The target is a Tir chaperone protein (CesT) family protein from Halodesulfovibrio.

Target sequence: MDNHTIIQGVLKEFGKIIDLESLALNQDGSCKLMFDNELEINFELDQTTDSLFLISPVAVGNEKLFADALQLNLFWGELNGCRFILLGNTNVLALMRRIPVERFDLITLETELEKFLETVSVWKQAFENKLQEEQESASTSDQYMQNFMNRV

Starting minibinder sequence: MSEEEERLYRKLEKYFLMYYLSQRGGGGHWYLSRDPKMRKLFREFTDYVRRKGIDPNDKEEVFEAFVEFVESNPEYLELMRSR

All structures and binding effects described here are computed predictions that only experiments could confirm.

The first step, Tyr48→Glu in the binder's second helix, leaves the ranking essentially unchanged. Neither the tyrosine nor the glutamate holds a lasting contact with the target, which probably explains why an aromatic ring can give way to a negative charge with so little consequence. The starting design remains the current lead.

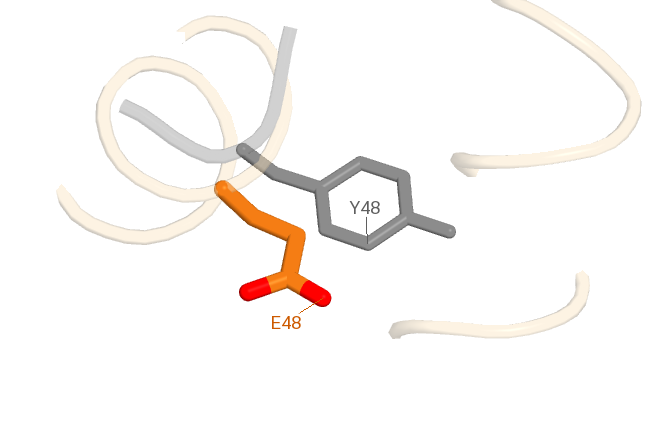
Tyr48→Glu, with the old side chain in gray and the new one in orange; target residues, blue in the close-ups, are too distant to appear here. The close-ups each come from a single predicted structure, whose polar contacts are dashed; only those that persist from model to model count as bonds in the text.

Leu32→Phe, in the binder's strand, ranks far lower. Leu32 nestles among the target's Ile18, Leu20, Leu33 and Phe35, while its backbone hydrogen bonds to the backbones of target Met34 and Asp36. With phenylalanine, the binder cannot be placed reliably on the target. The side chain is still hydrophobic, so the likely difficulty is fitting a broad, rigid ring into a space that suits leucine.

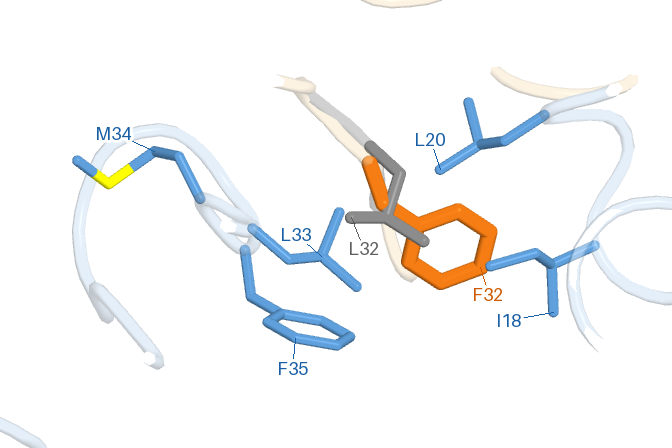
Leu32→Phe among target residues Ile18, Leu20, Leu33, Met34 and Phe35.

For Leu32→Glu, the predicted effect is strongly negative, and again no dependable complex emerges. Glutamate is closer to leucine in size, but its carboxylate would have to shed water to lie among the same nonpolar target side chains. Taken with the phenylalanine result, this suggests that the site selects for both shape and hydrophobicity.

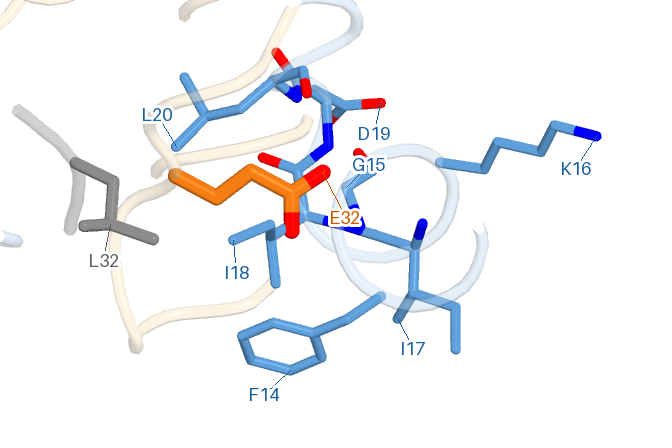
Leu32→Glu, overlaid on the earlier design's pose, beside the target segment from Phe14 to Leu20.

Met38→Val, in the binder's second helix, is predicted to stabilize the complex. Neither residue touches the target consistently, so the contacts do not explain the gain. An effect on the binder's own packing is possible but remains conjecture. The Val38 design becomes the current lead.

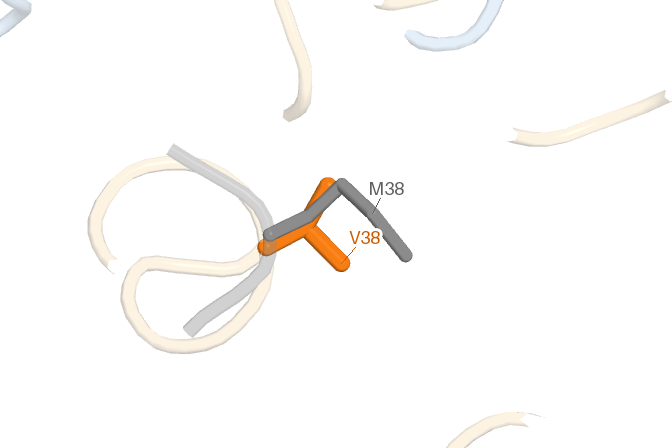
Met38→Val, with no target residue near enough to be drawn.

The next step, Gly28→Pro in the loop leading into the binder's strand, ranks far below the current lead. Glycine makes a backbone-to-backbone hydrogen bond with target Lys32, whereas proline only grazes that residue. Neighboring contacts shift too: binder His29 now leans on target Met34 and Glu40, while binder Trp30 loses its packing against target Leu20 and Ala24 and its hydrogen bond to target Ser22. Proline lacks an amide hydrogen and restricts the backbone, so it plausibly changes how the strand meets the target. Gly28 stays.

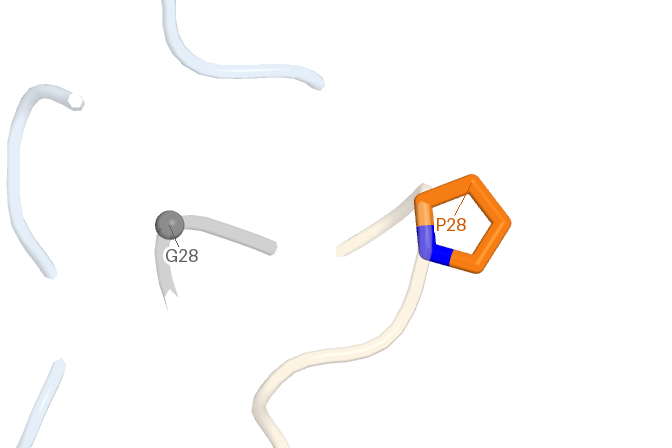
Gly28→Pro, with the old binder superimposed on the new pose and no target residue close enough to be drawn.

Leu32→Tyr is predicted to destabilize the complex severely. Where leucine fits against target Ile18, Leu20, Leu33 and Phe35, tyrosine yields no trustworthy binding arrangement. It combines the bulk of phenylalanine with a polar hydroxyl group, so the outcome agrees with the idea that this patch prefers a moderately sized aliphatic side chain.

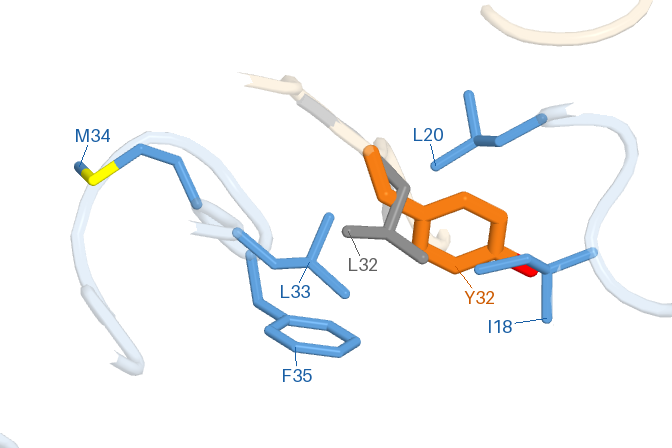
Leu32→Tyr with the target's Ile18, Leu20, Leu33, Met34 and Phe35.

With Met18→Val, in the binder's first helix, the predicted effect is positive. Methionine lies against target Asp36 and Asn37, and the shorter valine keeps only the contact with Asp36. One helical turn away, binder Lys14 gains a salt bridge to target Glu38. A compact side chain may let the helix settle more comfortably beside this acidic stretch, although the step does not show whether the new bridge causes the gain. Val18 joins Val38 in the current lead.

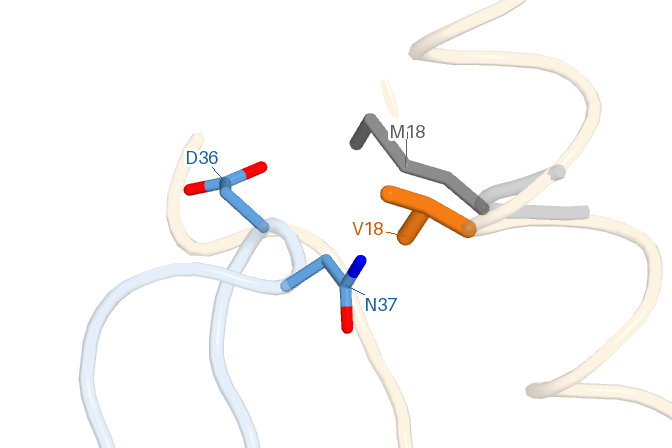
Met18→Val next to target Asp36 and Asn37.

Gly25→Tyr, in the loop after the binder's first helix, ranks much lower. The glycine merely brushes target Ser22, yet the tyrosine variant has no well-defined position on the target. So slight a contact hardly accounts for the loss. The loop may need backbone angles that favor glycine, or it may lack room for a large ring.

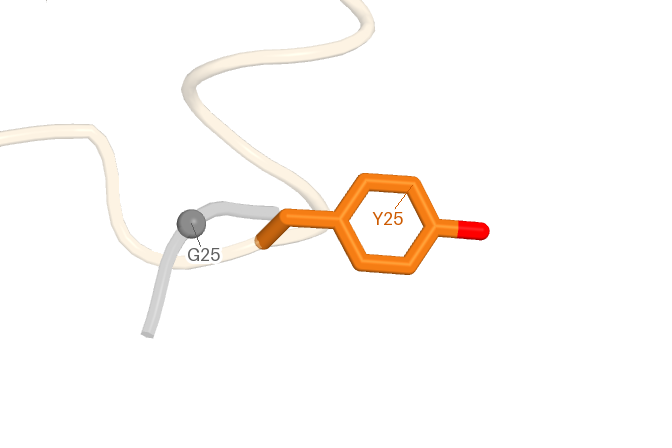
Gly25→Tyr, overlaid on the earlier design's pose, with no target residue within drawing range.

Reversing a charge in the binder's second helix with Arg39→Glu has a large negative predicted effect. Arg39 rests against target Ile18, a reminder that the long arginine side chain can serve as a packing surface. With glutamate, the placement of the binder becomes uncertain. The shorter side chain may fail to reach Ile18, and its charge could be repelled by the target's adjacent Asp19; this mutation cannot separate the two explanations.

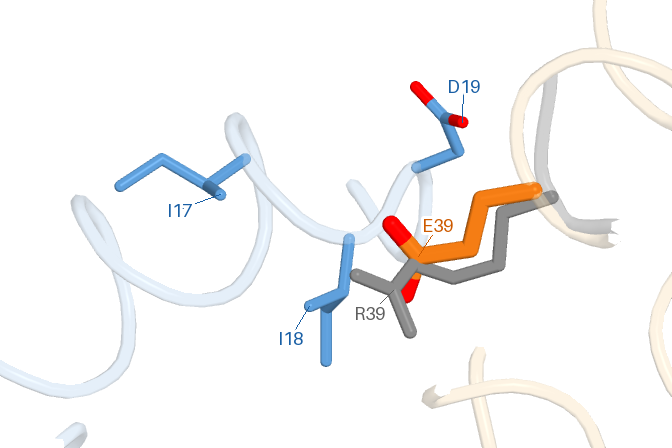
Arg39→Glu, superimposed on the earlier design's pose, near target Ile17, Ile18 and Asp19.

Arg34→Ala, in the loop following the binder's strand, is predicted to destabilize the complex greatly. In the current lead, Arg34 lies along target Phe35 and Leu117, forms salt bridges with target Glu114 and Glu118, and shares a backbone hydrogen bond with target Asp36. Alanine can supply neither the reach nor the charge, and the variant gives no convincing docked structure. Arginine appears well matched to a site where nonpolar surface borders acidic groups.

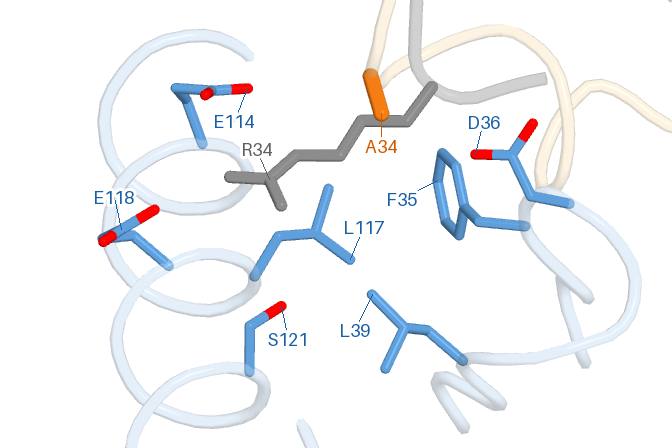
Arg34→Ala, overlaid on the earlier design's pose, with target residues including Phe35, Asp36, Glu114, Leu117 and Glu118.

After Lys14→Ser, in the binder's first helix, the design ranks about level with the current lead. The salt bridge to target Glu38 disappears, and serine makes no persistent contact in its place. The bridge therefore seems to contribute little, as is common when water competes for charged groups, and it is unlikely to be the main reason Val18 helps. The mutation is not carried forward, so Lys14 remains.

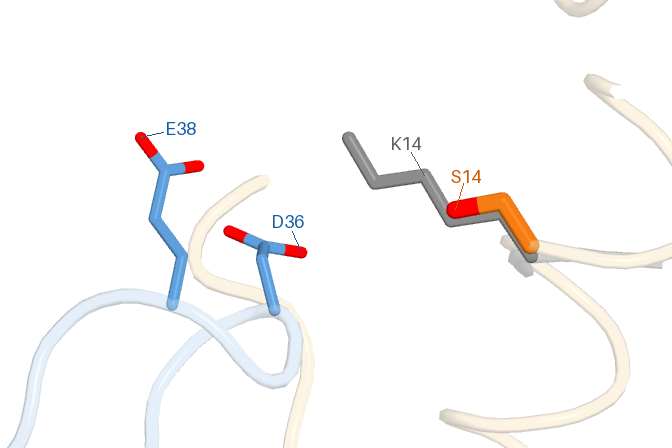
Lys14→Ser alongside target Asp36 and Glu38.

Further along the same helix, Ser22→Val drops the design far down the ranking. The binder's serine makes only glancing contact with target Leu20, and with valine no reliable interface is predicted. The contacts leave the cause unclear. A branched side chain might crowd this spot, or the serine hydroxyl might support the binder's local structure. A nearby target leucine is evidently no guarantee that added hydrophobicity will help.

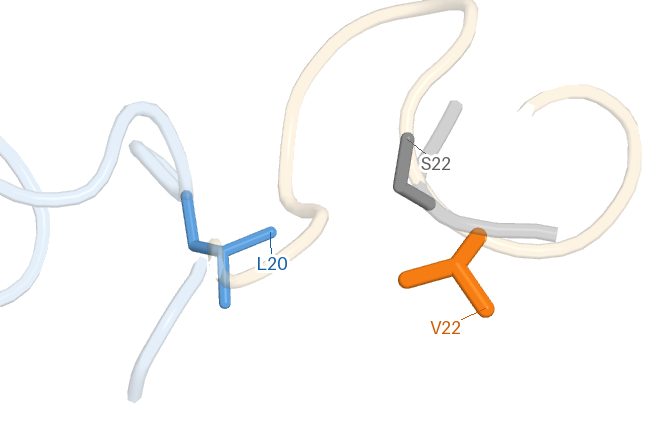
Binder Ser22→Val, laid over the earlier design's pose, beside target Leu20.

The predicted effect of Arg34→Gln is strongly negative, with no credible bound arrangement for the variant. Glutamine retains some length and can form hydrogen bonds, but it is neutral and cannot reproduce the salt bridges to target Glu114 and Glu118. Since alanine also fares poorly, the position probably depends on arginine's positive charge, its long reach across target Phe35 and Leu117, or both.

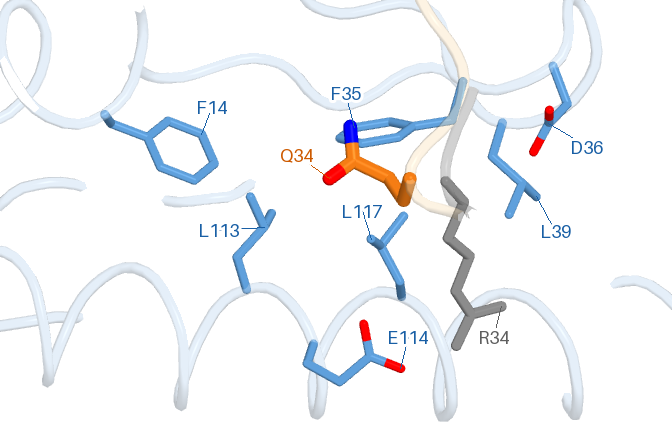
Arg34→Gln, overlaid on the earlier design's pose, with target residues including Phe35, Asp36, Glu114 and Leu117.

Ser33→Ala, just past the binder's strand, ranks higher. Serine hydrogen bonds to target Asp36, whereas alanine makes only light contact with it, so the contacts alone do not account for the improvement. One possibility is that the hydrogen bond fails to repay the cost of stripping water from its partners; another is that alanine better suits the local backbone. The current lead now carries Ala33 along with Val18 and Val38.

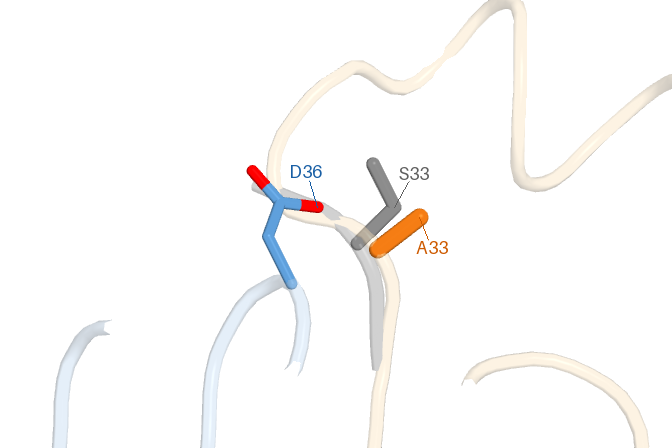
Ser33→Ala beside target Asp36.

Val18→His is predicted to destabilize the complex markedly. Valine sits against target Asp36, while the histidine variant cannot be docked with any certainty. Length alone is an unlikely cause, because the starting design accommodates methionine here. More plausibly, a flexible nonpolar chain can adapt to the space and a compact one suits it better, while a rigid, polar ring fits poorly. Val18 is retained.

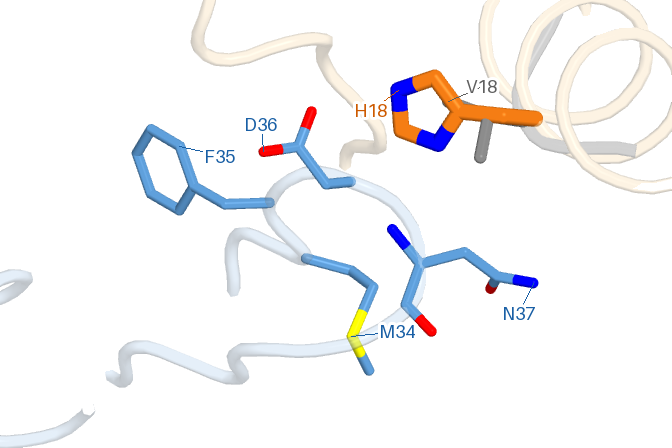
Val18→His with target Met34, Phe35, Asp36 and Asn37.

Trp30→Leu, in the binder's strand, ranks far beneath the current lead. Tryptophan spreads across target Leu20, Ser22, Leu23, Ala24 and Cys31 and hydrogen bonds to that serine, while its backbone pairs with target Lys32 and Met34. With leucine, the prediction no longer settles on a clear binding mode. Leucine offers less surface and no side-chain hydrogen bond donor, which suggests that hydrophobic character alone cannot replace the indole ring.

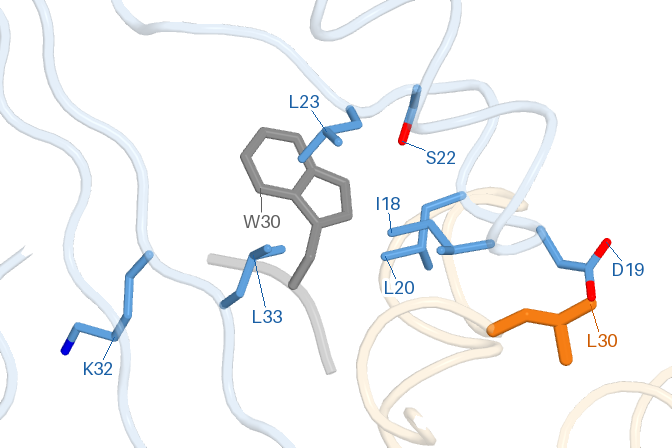
Trp30→Leu, superimposed on the earlier design's pose, with target residues including Leu20, Ser22, Leu23 and Lys32.

The best design overall carries Met18→Val/Ser33→Ala/Met38→Val. It ranks far higher than the starting design, and its interface is predicted with confidence.

Final sequence: MSEEEERLYRKLEKYFLVYYLSQRGGGGHWYLARDPKVRKLFREFTDYVRRKGIDPNDKEEVFEAFVEFVESNPEYLELMRSR

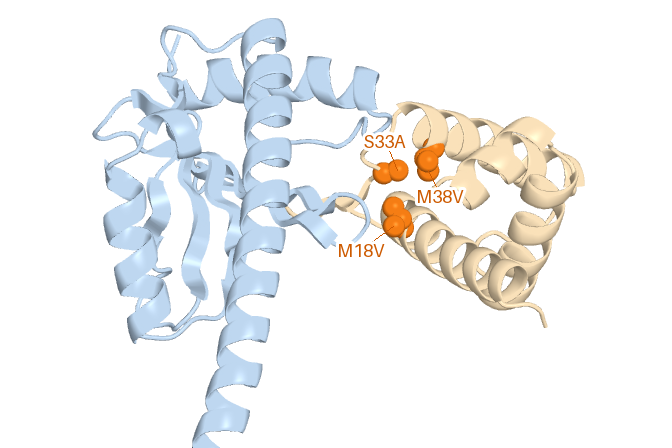
The whole final complex, with the target in pale blue, the binder in pale orange and the side chains that differ from the start as orange spheres.

For this target, the predictions favor a binder whose backbone pairs with the target's at Lys32, Met34 and Asp36, using binder positions 28, 30 and 32. Closely matched side chains in and beside this segment appear to carry the interface. Position 30 favors tryptophan, with its broad ring and hydrogen bond donor. Position 32 favors leucine against target Ile18, Leu20, Leu33 and Phe35, and position 34 favors a long, positive arginine that reaches target Glu114 and Glu118 and, in the final model, also hydrogen bonds to target Ser121. From the second helix, binder Arg39 covers target Ile18, and binder Arg43 pairs with target Asp19, although that salt bridge is untested.

Around this core, the predictions prefer small residues in the binder: valine at 18, serine at 22, alanine at 33 and glycine at 25 and 28. Valine at 38 helps without a lasting target contact, while positions 14 and 48 tolerate the mutations tried. The changes to avoid, by the same predictions, are an aromatic or acidic residue at 32, a smaller aliphatic one at 30, a shorter neutral one at 34, a negative charge at 39, and bulkier or more rigid replacements such as histidine at 18, valine at 22, tyrosine at 25 and proline at 28.